Student: What is the target here, and what is the starting binder?

Tutor: The target is an oligoketide cyclase from bacteria, and the sequence shown may be only one domain of it. The binder is a nanobody, a single antibody domain that reaches its target mainly through three loops, CDR1, CDR2 and CDR3.

Student: Here are the two sequences, each numbered sequentially along its own chain.
Target: MKTIKRQIEINRPQEEVFDLTQDYAKRLDWDSYLAKAYLLGNANEADIGVDSFCQNRYGSVMISRYISFNRPHVAAVTMIKGPFILKRFSGAWNVKEIDKQRSKLTFTYHFELKGGVIGRLLLPIASHFFSSDMNKRLFAIKRHLESNIKRPF
Starting nanobody: EVQLVESGGGLVQPGGSLRLSCAASGSTSNVVMKAWYRQAPGKGRELVAGIARSGVTNYADSVKGRFTISRDNAKNTLYLQMNSLRPEDTAVYYCAFDIYRPATLFLDKYWGQGTLVTVSS

Predicted complex (target, then binder):
């Protein structure tokens, strides 16, 4: 079991930060890693037990299930179907208010790899990749939210 | 700490209907998803229908419009109404609950023992 946490401060209110992380209609506006992202079933919004579909630009698919959801504080999912090398994977977004105009966004992964000895040898490489990817996503969220340009519509 | 017992299986003619029930005992406060799976002879176990804690439903394409998942939270019971049954629906049907474990942020799945549905042509 490996745990990776990365965090960033964002100069926007807590609710705005949380809502962007959970808005699948806007996910591709800031998340350049993904090619497809949407909720499954008859869901219009995220909530406990709802499944999500994500596909990256290389074609890899992950289907995840919400295991925690408490706006504007926490949202967490666990993988129910995904890349063969992952035995288990869970991701969480936590948003903490610093003040009325500033928030701390924490992104957490918990995961295990398949493959016994080979999986253990690959773990440092996978951990480095996830850490880099998580930082890129956090910065992308910050950049998107802190744009000085309000949309005219 | 959840035990699941299915009932309602049996022999039915094509076009007929059956209602499956799954009685749960124990705590359901951490259950995030309740589902019906089935396993036909010589095949793997497949999802038939699921209902999330929020009430959101999900169905396999092969059963959409014919099967309806529902629940009674007060009775701790999950249902599957199966209409317009076909021989291809013949399988052992299993009730499953996914339970969230906060310490690990993962799910454990609990299974019932299954109930046989036979649709004879």
């Amino acid at each position: 079991m490996k745990t990776i946490k990365r965090q960033i401060e964002i100069n926007r209110p807590q609710e705005e930060v949380f809502d962007l992380t959970q808005d699948y209609a806007k996910r591709l506006d800031w998340d350049s890693y993904l090619a497809k992202a949407y909720l499954l079933g008859n869901a219009n919004e995220a909530d406990i037990g709802v499944d999500s579909f994500c596909q990256n630009r290389y074609g890899s698919v992950m289907i995840s299930r919400y295991i925690s959801f408490n706006r504007p504080h926490v949202a967490a999912v666990t993988m129910i179907k995904g890349p063969f090398i992952l035995k288990r994977f869970s991701g969480a977004w936590n948003v903490k208010e610093i003040d009325k105009q500033r928030s701390k966004l924490t992104f957490t992964y918990h995961f295990e790899l398949k493959g016994g000895v080979i999986g253990r040898l690959l773990l440092p490489i996978a951990s480095h990749f996830f850490s880099s990817d998580m930082n890129k996503r956090l910065f992308a969220i910050k950049r998107h939210l802190e744009s000085n340009i309000k949309r005219p519509f | 700490e959840v035990q699941l017992v299915e009932s309602g299986g049996g022999l039915v003619q094509p076009g007929g209907s059956l209602r499956l029930s799954c009685a749960a005992s124990g705590s359901t406060s951490n259950v995030v998803m309740k589902a019906w799976y089935r396993q036909a002879p010589g095949k793997g176990r497949e999802l038939v229908a699921g209902i999330a804690r929020s009430g959101v439903t999900n169905y396999a394409d092969s059963v959409k419009g014919r099967f309806t998942i529902s629940r009674d939270n007060a009775k701790n019971t999950l249902y599957l109404q199966m209409n317009s049954l076909r021989p291809e629906d013949t399988a052992v049907y299993y009730c499953a609950f996914d339970i969230y474990r906060p310490a690990t942020l993962f799910l454990d799945k609990y299974w019932g023992q299954g109930t046989l549905v036979t649709v004879s042509s």

Student: Where does the nanobody sit?

Tutor: On a patch of strands and loops. The target's strands offer Gly49, Val50, Arg65, Ile67, Thr78, Arg88, Phe89, Ser90 and His110; its loops add Met1, Asn42, Ala43, Asp47 and Ile48. CDR1 and CDR2 cover the stretch from Asn42 to Val50, while CDR3 spans Arg65, Ile67 and the area around Phe89. Structures and effects alike are computed, not measured: each effect we discuss rests on how a structure prediction model scores the interface.

Student: The first step is aspartate 98 to isoleucine. In CDR3, the nanobody's Asp98 forms a salt bridge with target Arg65. What happens?

Tutor: This replacement is predicted to diminish binding strongly, so the starting design remains the current lead. The model no longer places the nanobody with confidence, leaving no new contacts to read. A likely reason is that isoleucine has no charge to pair with Arg65.

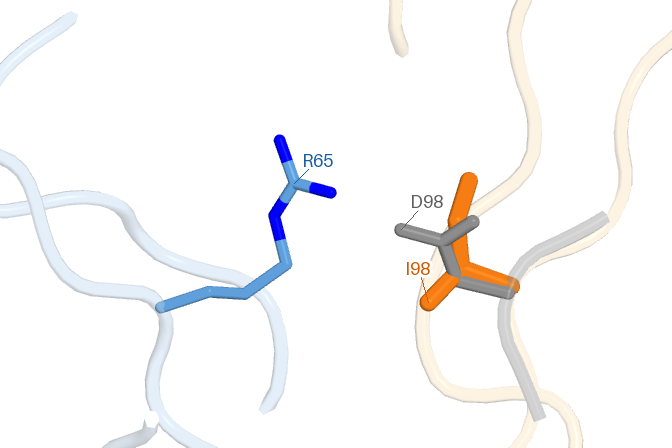
Nanobody aspartate 98 to isoleucine, laid onto the earlier design's pose, with the old side chain in gray, the new one in orange and target Arg65 in blue. In every panel, a dashed line is a polar contact in that particular model; a bond that most other predictions lack is treated as absent in the text.

Student: Next is valine 32 to threonine, in CDR1. Val32 rests against target Ile48.

Tutor: It is expected to reduce affinity, and the lead stays unchanged. Thr32 still touches Ile48, but elsewhere the nanobody loses a hydrogen bond from the Thr57 backbone to target Asn42, and Phe106 loses its contact with target Phe89. Threonine is more polar than valine, which probably suits a greasy neighbor like Ile48 less well.

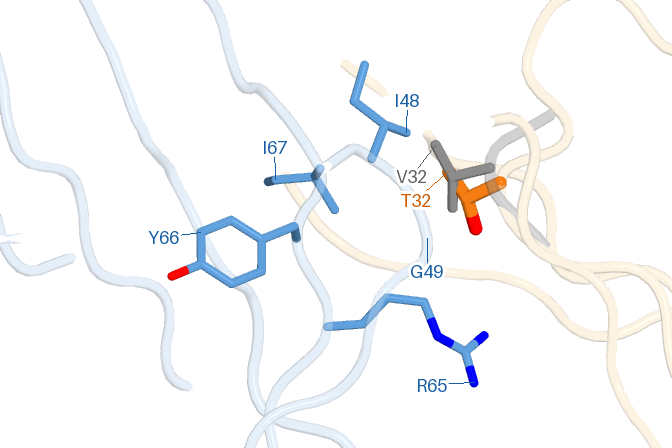
Nanobody valine 32 to threonine, near target Ile48, Gly49, Arg65, Tyr66 and Ile67.

Student: What about aspartate 98 to proline, at the salt bridge position again?

Tutor: The predicted effect is strongly negative, and the replacement is dropped. Once more the model gives no placement it trusts, so the contacts can't be compared. Proline, like isoleucine, is uncharged and cannot answer Arg65's positive charge, which may be the cause.

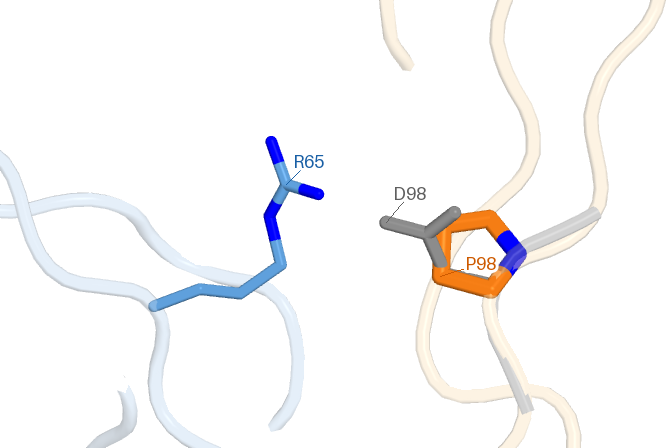
Nanobody aspartate 98 to proline, with target Arg65.

Student: Then threonine 104 to isoleucine, in CDR3. Thr104 only grazes target Met1.

Tutor: Predicted binding is essentially unchanged, so the lead stands. Ile104 makes an equally faint contact, now with target Arg88. A side chain at the fringe of the interface probably has little to gain or lose from the switch.

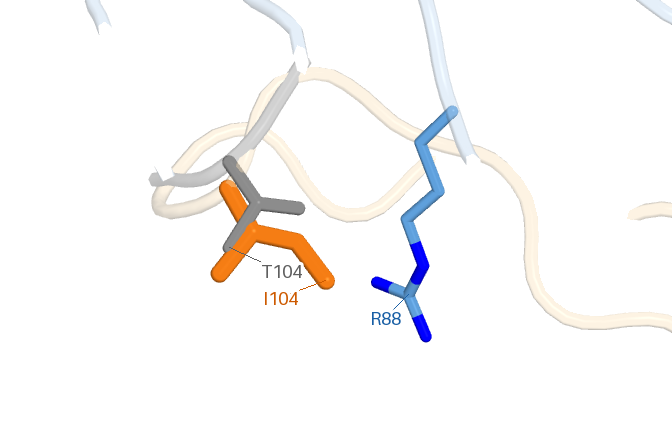
Nanobody threonine 104 to isoleucine, with target Arg88.

Student: The next step is methionine 33 to leucine, in CDR1. Met33 lies against target Arg65.

Tutor: No real change in affinity is expected, and Met33 stays. Leu33 keeps the contact with Arg65. The two side chains are both nonpolar and fairly similar in size, which fits the neutral result.

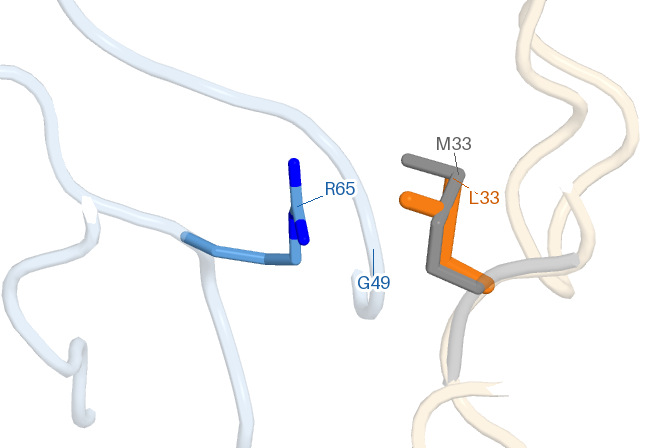
Nanobody methionine 33 to leucine, with target Gly49 and Arg65.

Student: Now serine 54 to proline, in CDR2, where Ser54 touches target Asp47.

Tutor: It is predicted to bind much more weakly, so Ser54 is retained. The model finds no placement it can stand behind, and the fate of the Asp47 contact is unknown. Proline lacks serine's polar hydroxyl, a possible handicap beside a charged aspartate, but that is only a guess.

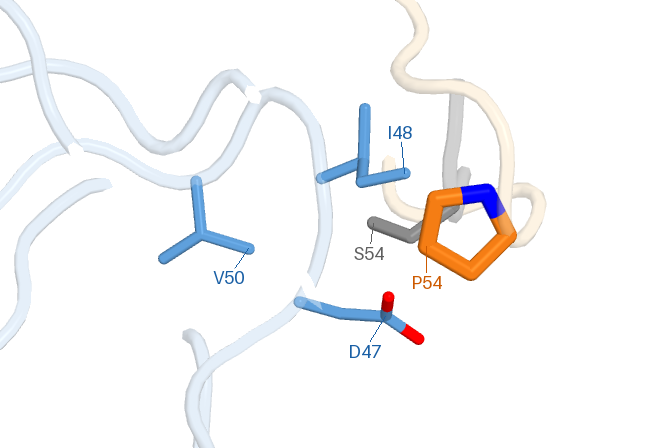
Nanobody serine 54 to proline, with target Asp47, Ile48 and Val50.

Student: Tyrosine 100 to leucine comes next. In CDR3, Tyr100 covers target Ile67.

Tutor: The complex is predicted to be destabilized, and Tyr100 remains in the lead. Leu100 still covers Ile67, and the nanobody's Val32 even picks up a contact with target Arg65. Against that, a hydrogen bond from the Thr57 backbone to target Asn42 disappears, which may contribute to the loss.

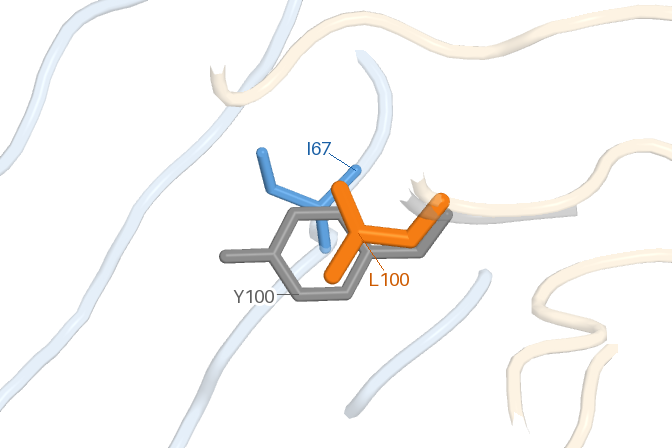
Nanobody tyrosine 100 to leucine, with target Ile67.

Student: How about alanine 52 to leucine? Ala52, in CDR2, sits on target Gly49.

Tutor: A large drop in affinity is expected, and the replacement is not carried forward. No reliable placement emerges, so there are no contacts to compare. Leucine is much bulkier than alanine, and there may be no room for it so close to the target.

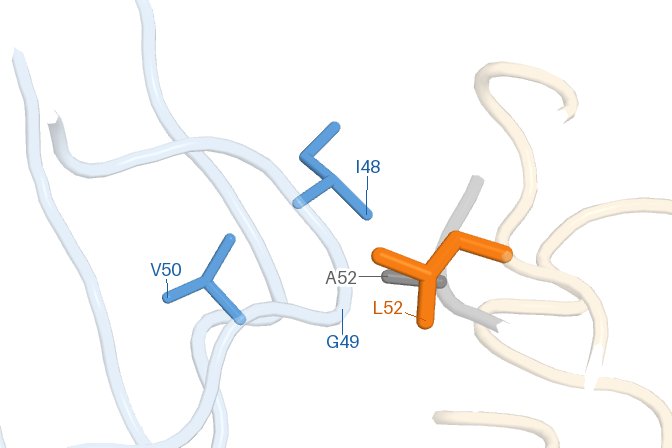
Nanobody alanine 52 to leucine, with target Ile48, Gly49 and Val50.

Student: The next step returns to CDR3: tyrosine 100 to lysine.

Tutor: This one is predicted to boost binding, and Lys100 is carried into the current lead. Lys100 keeps the contact with target Ile67, and Val32 gains one with target Arg65. Leucine at 100 brought those same two features and still fared worse than tyrosine, so these contacts don't explain the gain.

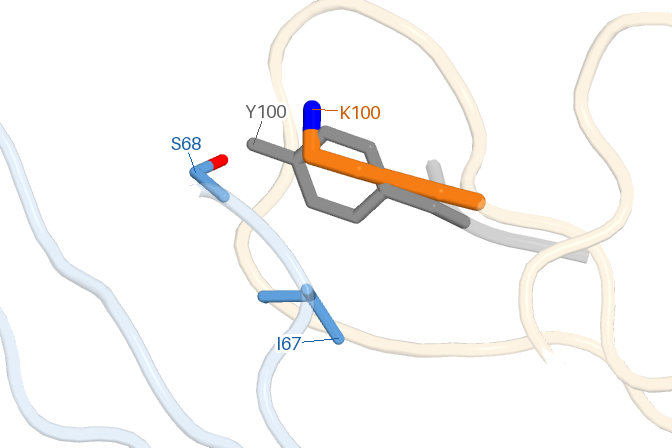
Nanobody tyrosine 100 to lysine, with target Ile67 and Ser68.

Student: With Lys100 in place, valine 32 is replaced by leucine. Val32 now touches target Ile48 and Arg65.

Tutor: The result is predicted to bind more weakly than the current lead, so Val32 stays. Leu32 holds on to Ile48 but exchanges Arg65 for target Ile67. Leucine is as greasy as valine but larger, so size may be what counts against it.

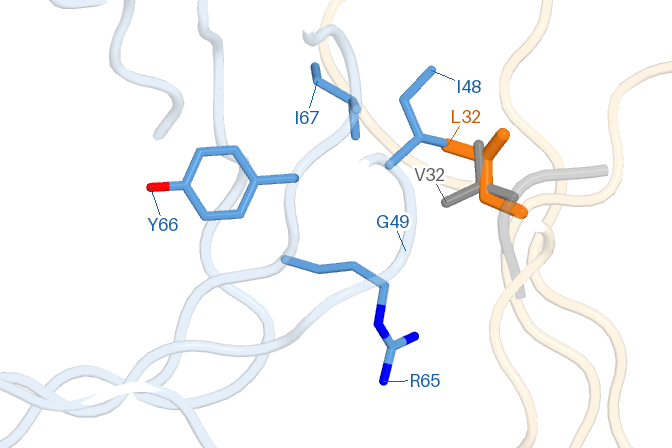
Nanobody valine 32 to leucine, with target Ile48, Gly49, Arg65, Tyr66 and Ile67.

Student: Next, valine 56 to alanine, in CDR2. Val56 contacts target Asn42, Ala43 and Val50.

Tutor: The replacement is expected to enhance affinity, and Ala56 joins Lys100 in the current lead. Ala56 itself touches only Ala43, yet the nanobody's Ala52 gains a contact with Val50. Perhaps the smaller side chain lets its neighbors settle more closely.

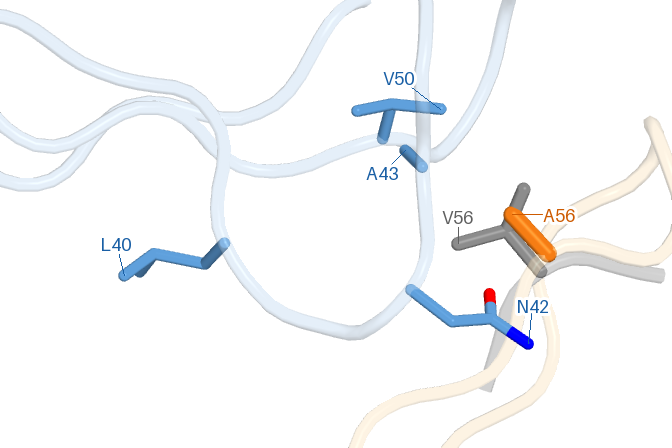
Nanobody valine 56 to alanine, with target Leu40, Asn42, Ala43 and Val50.

Student: Valine 32 comes up again, this time to glutamine.

Tutor: Binding is predicted to fall sharply, and the lead keeps Val32. The model has no trusted placement for this variant. Glutamine is both longer and more polar than valine, a poor match, it seems, for the nonpolar surface of target Ile48.

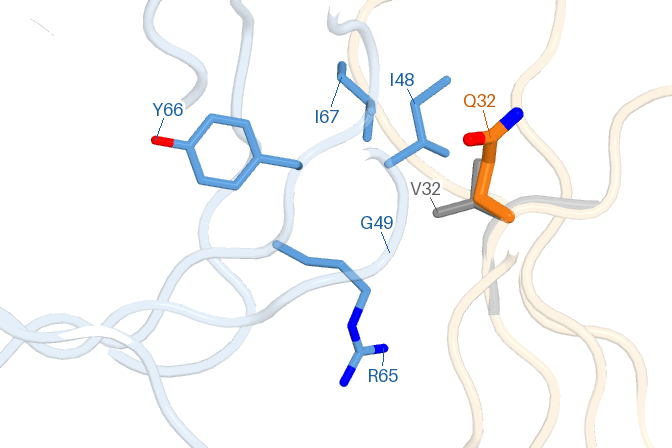
Nanobody valine 32 to glutamine, laid onto the earlier design's pose, with target Ile48, Gly49, Arg65, Tyr66 and Ile67.

Student: Leucine 107 to valine is the next step. In CDR3, Leu107 reaches target Arg65, Ile67 and Thr78.

Tutor: The predicted effect is close to nil, and Leu107 is kept. Val107 retains Ile67 and Thr78 but gives up Arg65, while the nanobody's Phe106 gains target His110. Both side chains are nonpolar, and the loss and gain may roughly cancel.

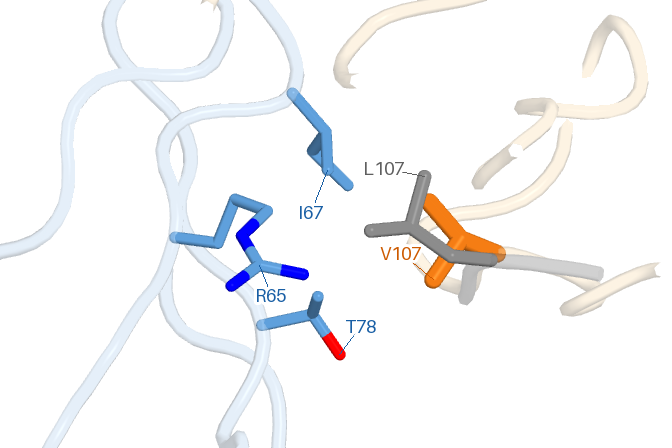
Nanobody leucine 107 to valine, with target Arg65, Ile67 and Thr78.

Student: Now alanine 56, introduced earlier, is changed to tyrosine.

Tutor: It is predicted to destabilize the complex severely, so Ala56 remains. On paper Tyr56 gains plenty: hydrogen bonds to the backbone of target Leu40 and Gly41, and contacts with Leu40, Gly41, Ala43 and Val50. But the Thr57 backbone loses its hydrogen bonds to target Asn42, and Ala52 loses Val50. The bulky ring probably displaces those neighbors, at a cost its new contacts don't repay.

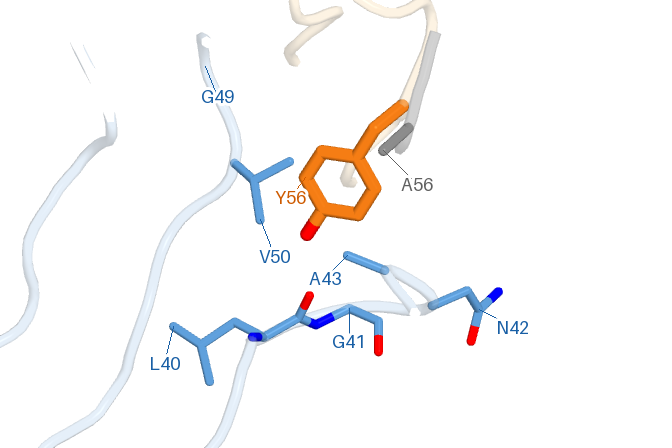
Nanobody alanine 56 to tyrosine, with target Leu40, Gly41, Asn42, Ala43, Gly49 and Val50.

Student: Then leucine 105 to phenylalanine, in CDR3. Leu105 touches target Ile67 and His110, and its backbone hydrogen bonds to Ser90.

Tutor: Here the complex is predicted to be stabilized, and Phe105 enters the current lead beside Lys100 and Ala56. The backbone bond to Ser90 survives, as does the His110 contact; Ile67 is exchanged for target Met1, and the nanobody's Phe106 gains His110. A larger, aromatic side chain plausibly covers this area better.

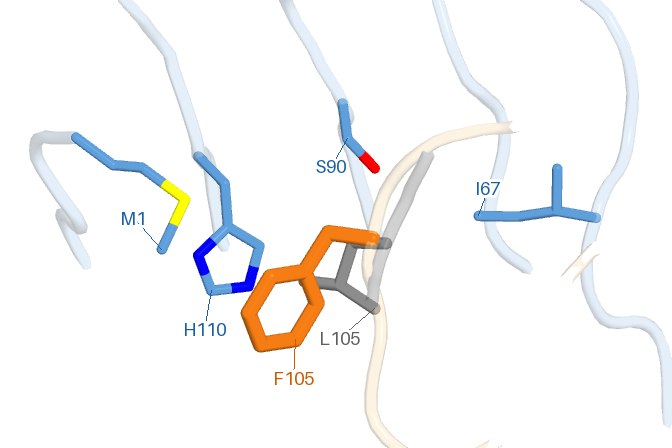
Nanobody leucine 105 to phenylalanine, with target Met1, Ile67, Ser90 and His110.

Student: Next door, phenylalanine 106 to leucine. Phe106 touches target Met1, Arg88, Phe89, Ser90 and His110.

Tutor: Affinity is expected to drop, and Phe106 stays. Leu106 is left with only faint contacts to Met1 and Arg88. Lys100 gains a hydrogen bond to target Ser68, and Phe105 shifts from Met1 toward target Ile67 and Ala76, but this doesn't make up the difference. Leucine is smaller and has no aromatic ring, which likely explains the lost coverage.

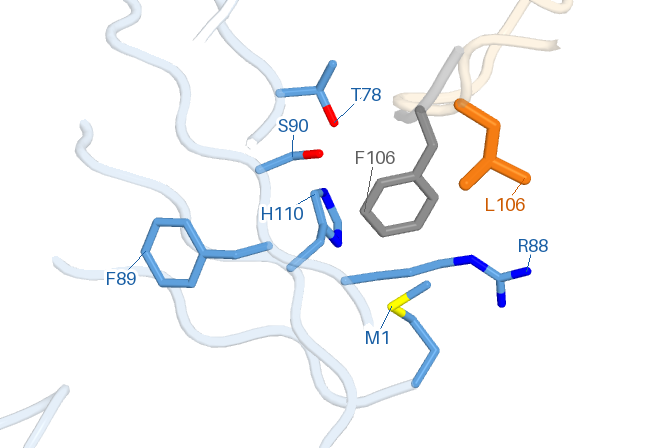
Nanobody phenylalanine 106 to leucine, with target Met1, Thr78, Arg88, Phe89, Ser90 and His110.

Student: What does phenylalanine 105 to isoleucine do?

Tutor: It is predicted to diminish binding, so Phe105 holds its place. Ile105 keeps His110 and touches Ser90, but the backbone hydrogen bond to Ser90 is gone, as are its contact with Met1 and Phe106's with His110. Isoleucine is smaller and not aromatic, so it probably covers less here.

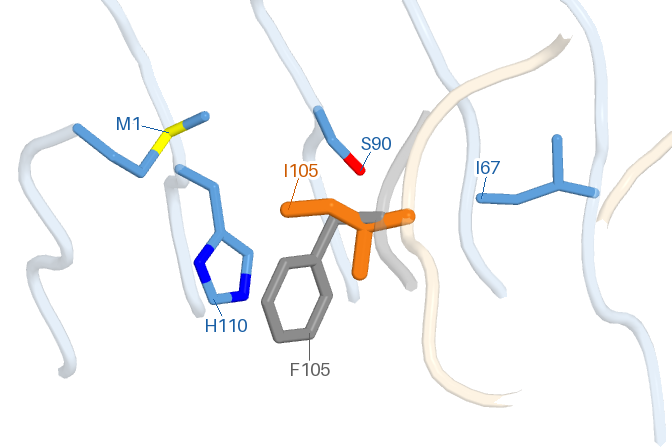
Nanobody phenylalanine 105 to isoleucine, with target Met1, Ile67, Ser90 and His110.

Student: And aspartate 98 to glutamate, which keeps the negative charge?

Tutor: The predicted effect is negative, and Asp98 is retained. The salt bridge with target Arg65 persists, and Lys109 is no longer close to that like-charged arginine, which ought to help. However, Ala52 loses its contact with target Val50. Glutamate is longer than aspartate, so the charge may be right but the length wrong.

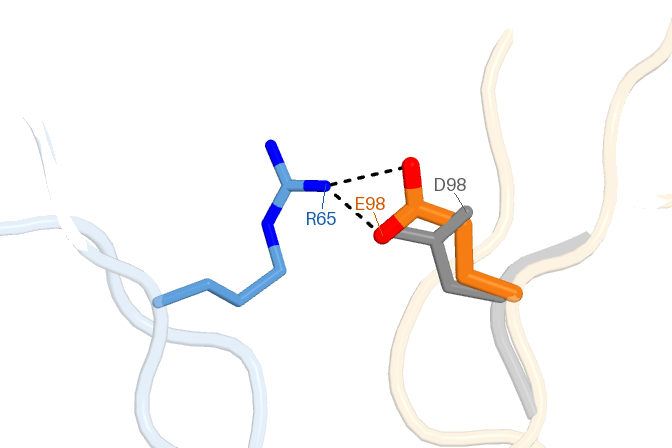
Nanobody aspartate 98 to glutamate, with target Arg65.

Student: So which design is best overall?

Tutor: The lead carrying Lys100, Ala56 and Phe105. It is predicted to bind far more tightly than the starting nanobody, though whether it really binds is unknown.
Best design: EVQLVESGGGLVQPGGSLRLSCAASGSTSNVVMKAWYRQAPGKGRELVAGIARSGATNYADSVKGRFTISRDNAKNTLYLQMNSLRPEDTAVYYCAFDIKRPATFFLDKYWGQGTLVTVSS

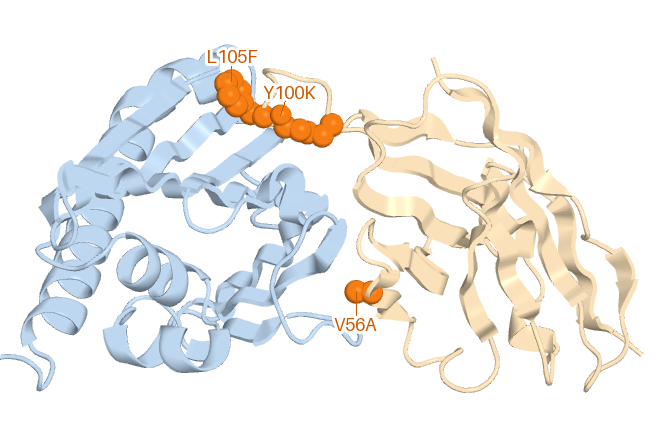
The whole final complex, with the target in pale blue, the nanobody in pale orange and the side chains that differ from the start as orange spheres.

Student: What does this target want from a binder, then?

Tutor: The predictions favor a short acid at 98, facing target Arg65: uncharged side chains do very badly there, and even glutamate falls short. At 32, against Ile48, they favor valine; threonine, leucine and glutamine all do worse, so both polarity and extra size look unwelcome.

Student: And CDR2?

Tutor: Small side chains. Alanine is favored at 52 and 56, where leucine and tyrosine respectively are predicted to cost a lot, and the Thr57 backbone bonds to Asn42 seem worth protecting. Serine is preferred to proline at 54, though the reason is unclear.

Student: What about the rest of CDR3?

Tutor: Phenylalanine is favored at both 105 and 106, around Met1, Ser90 and His110, with smaller aliphatic side chains predicted to be weaker. Lysine is the best of three at 100, for reasons the contacts don't reveal. Positions 33 and 107 tolerate a swap between similar nonpolar side chains, and 104 seems to matter little. The broader caution is that more contacts don't guarantee a better prediction: Tyr56 gained several and still fell far behind.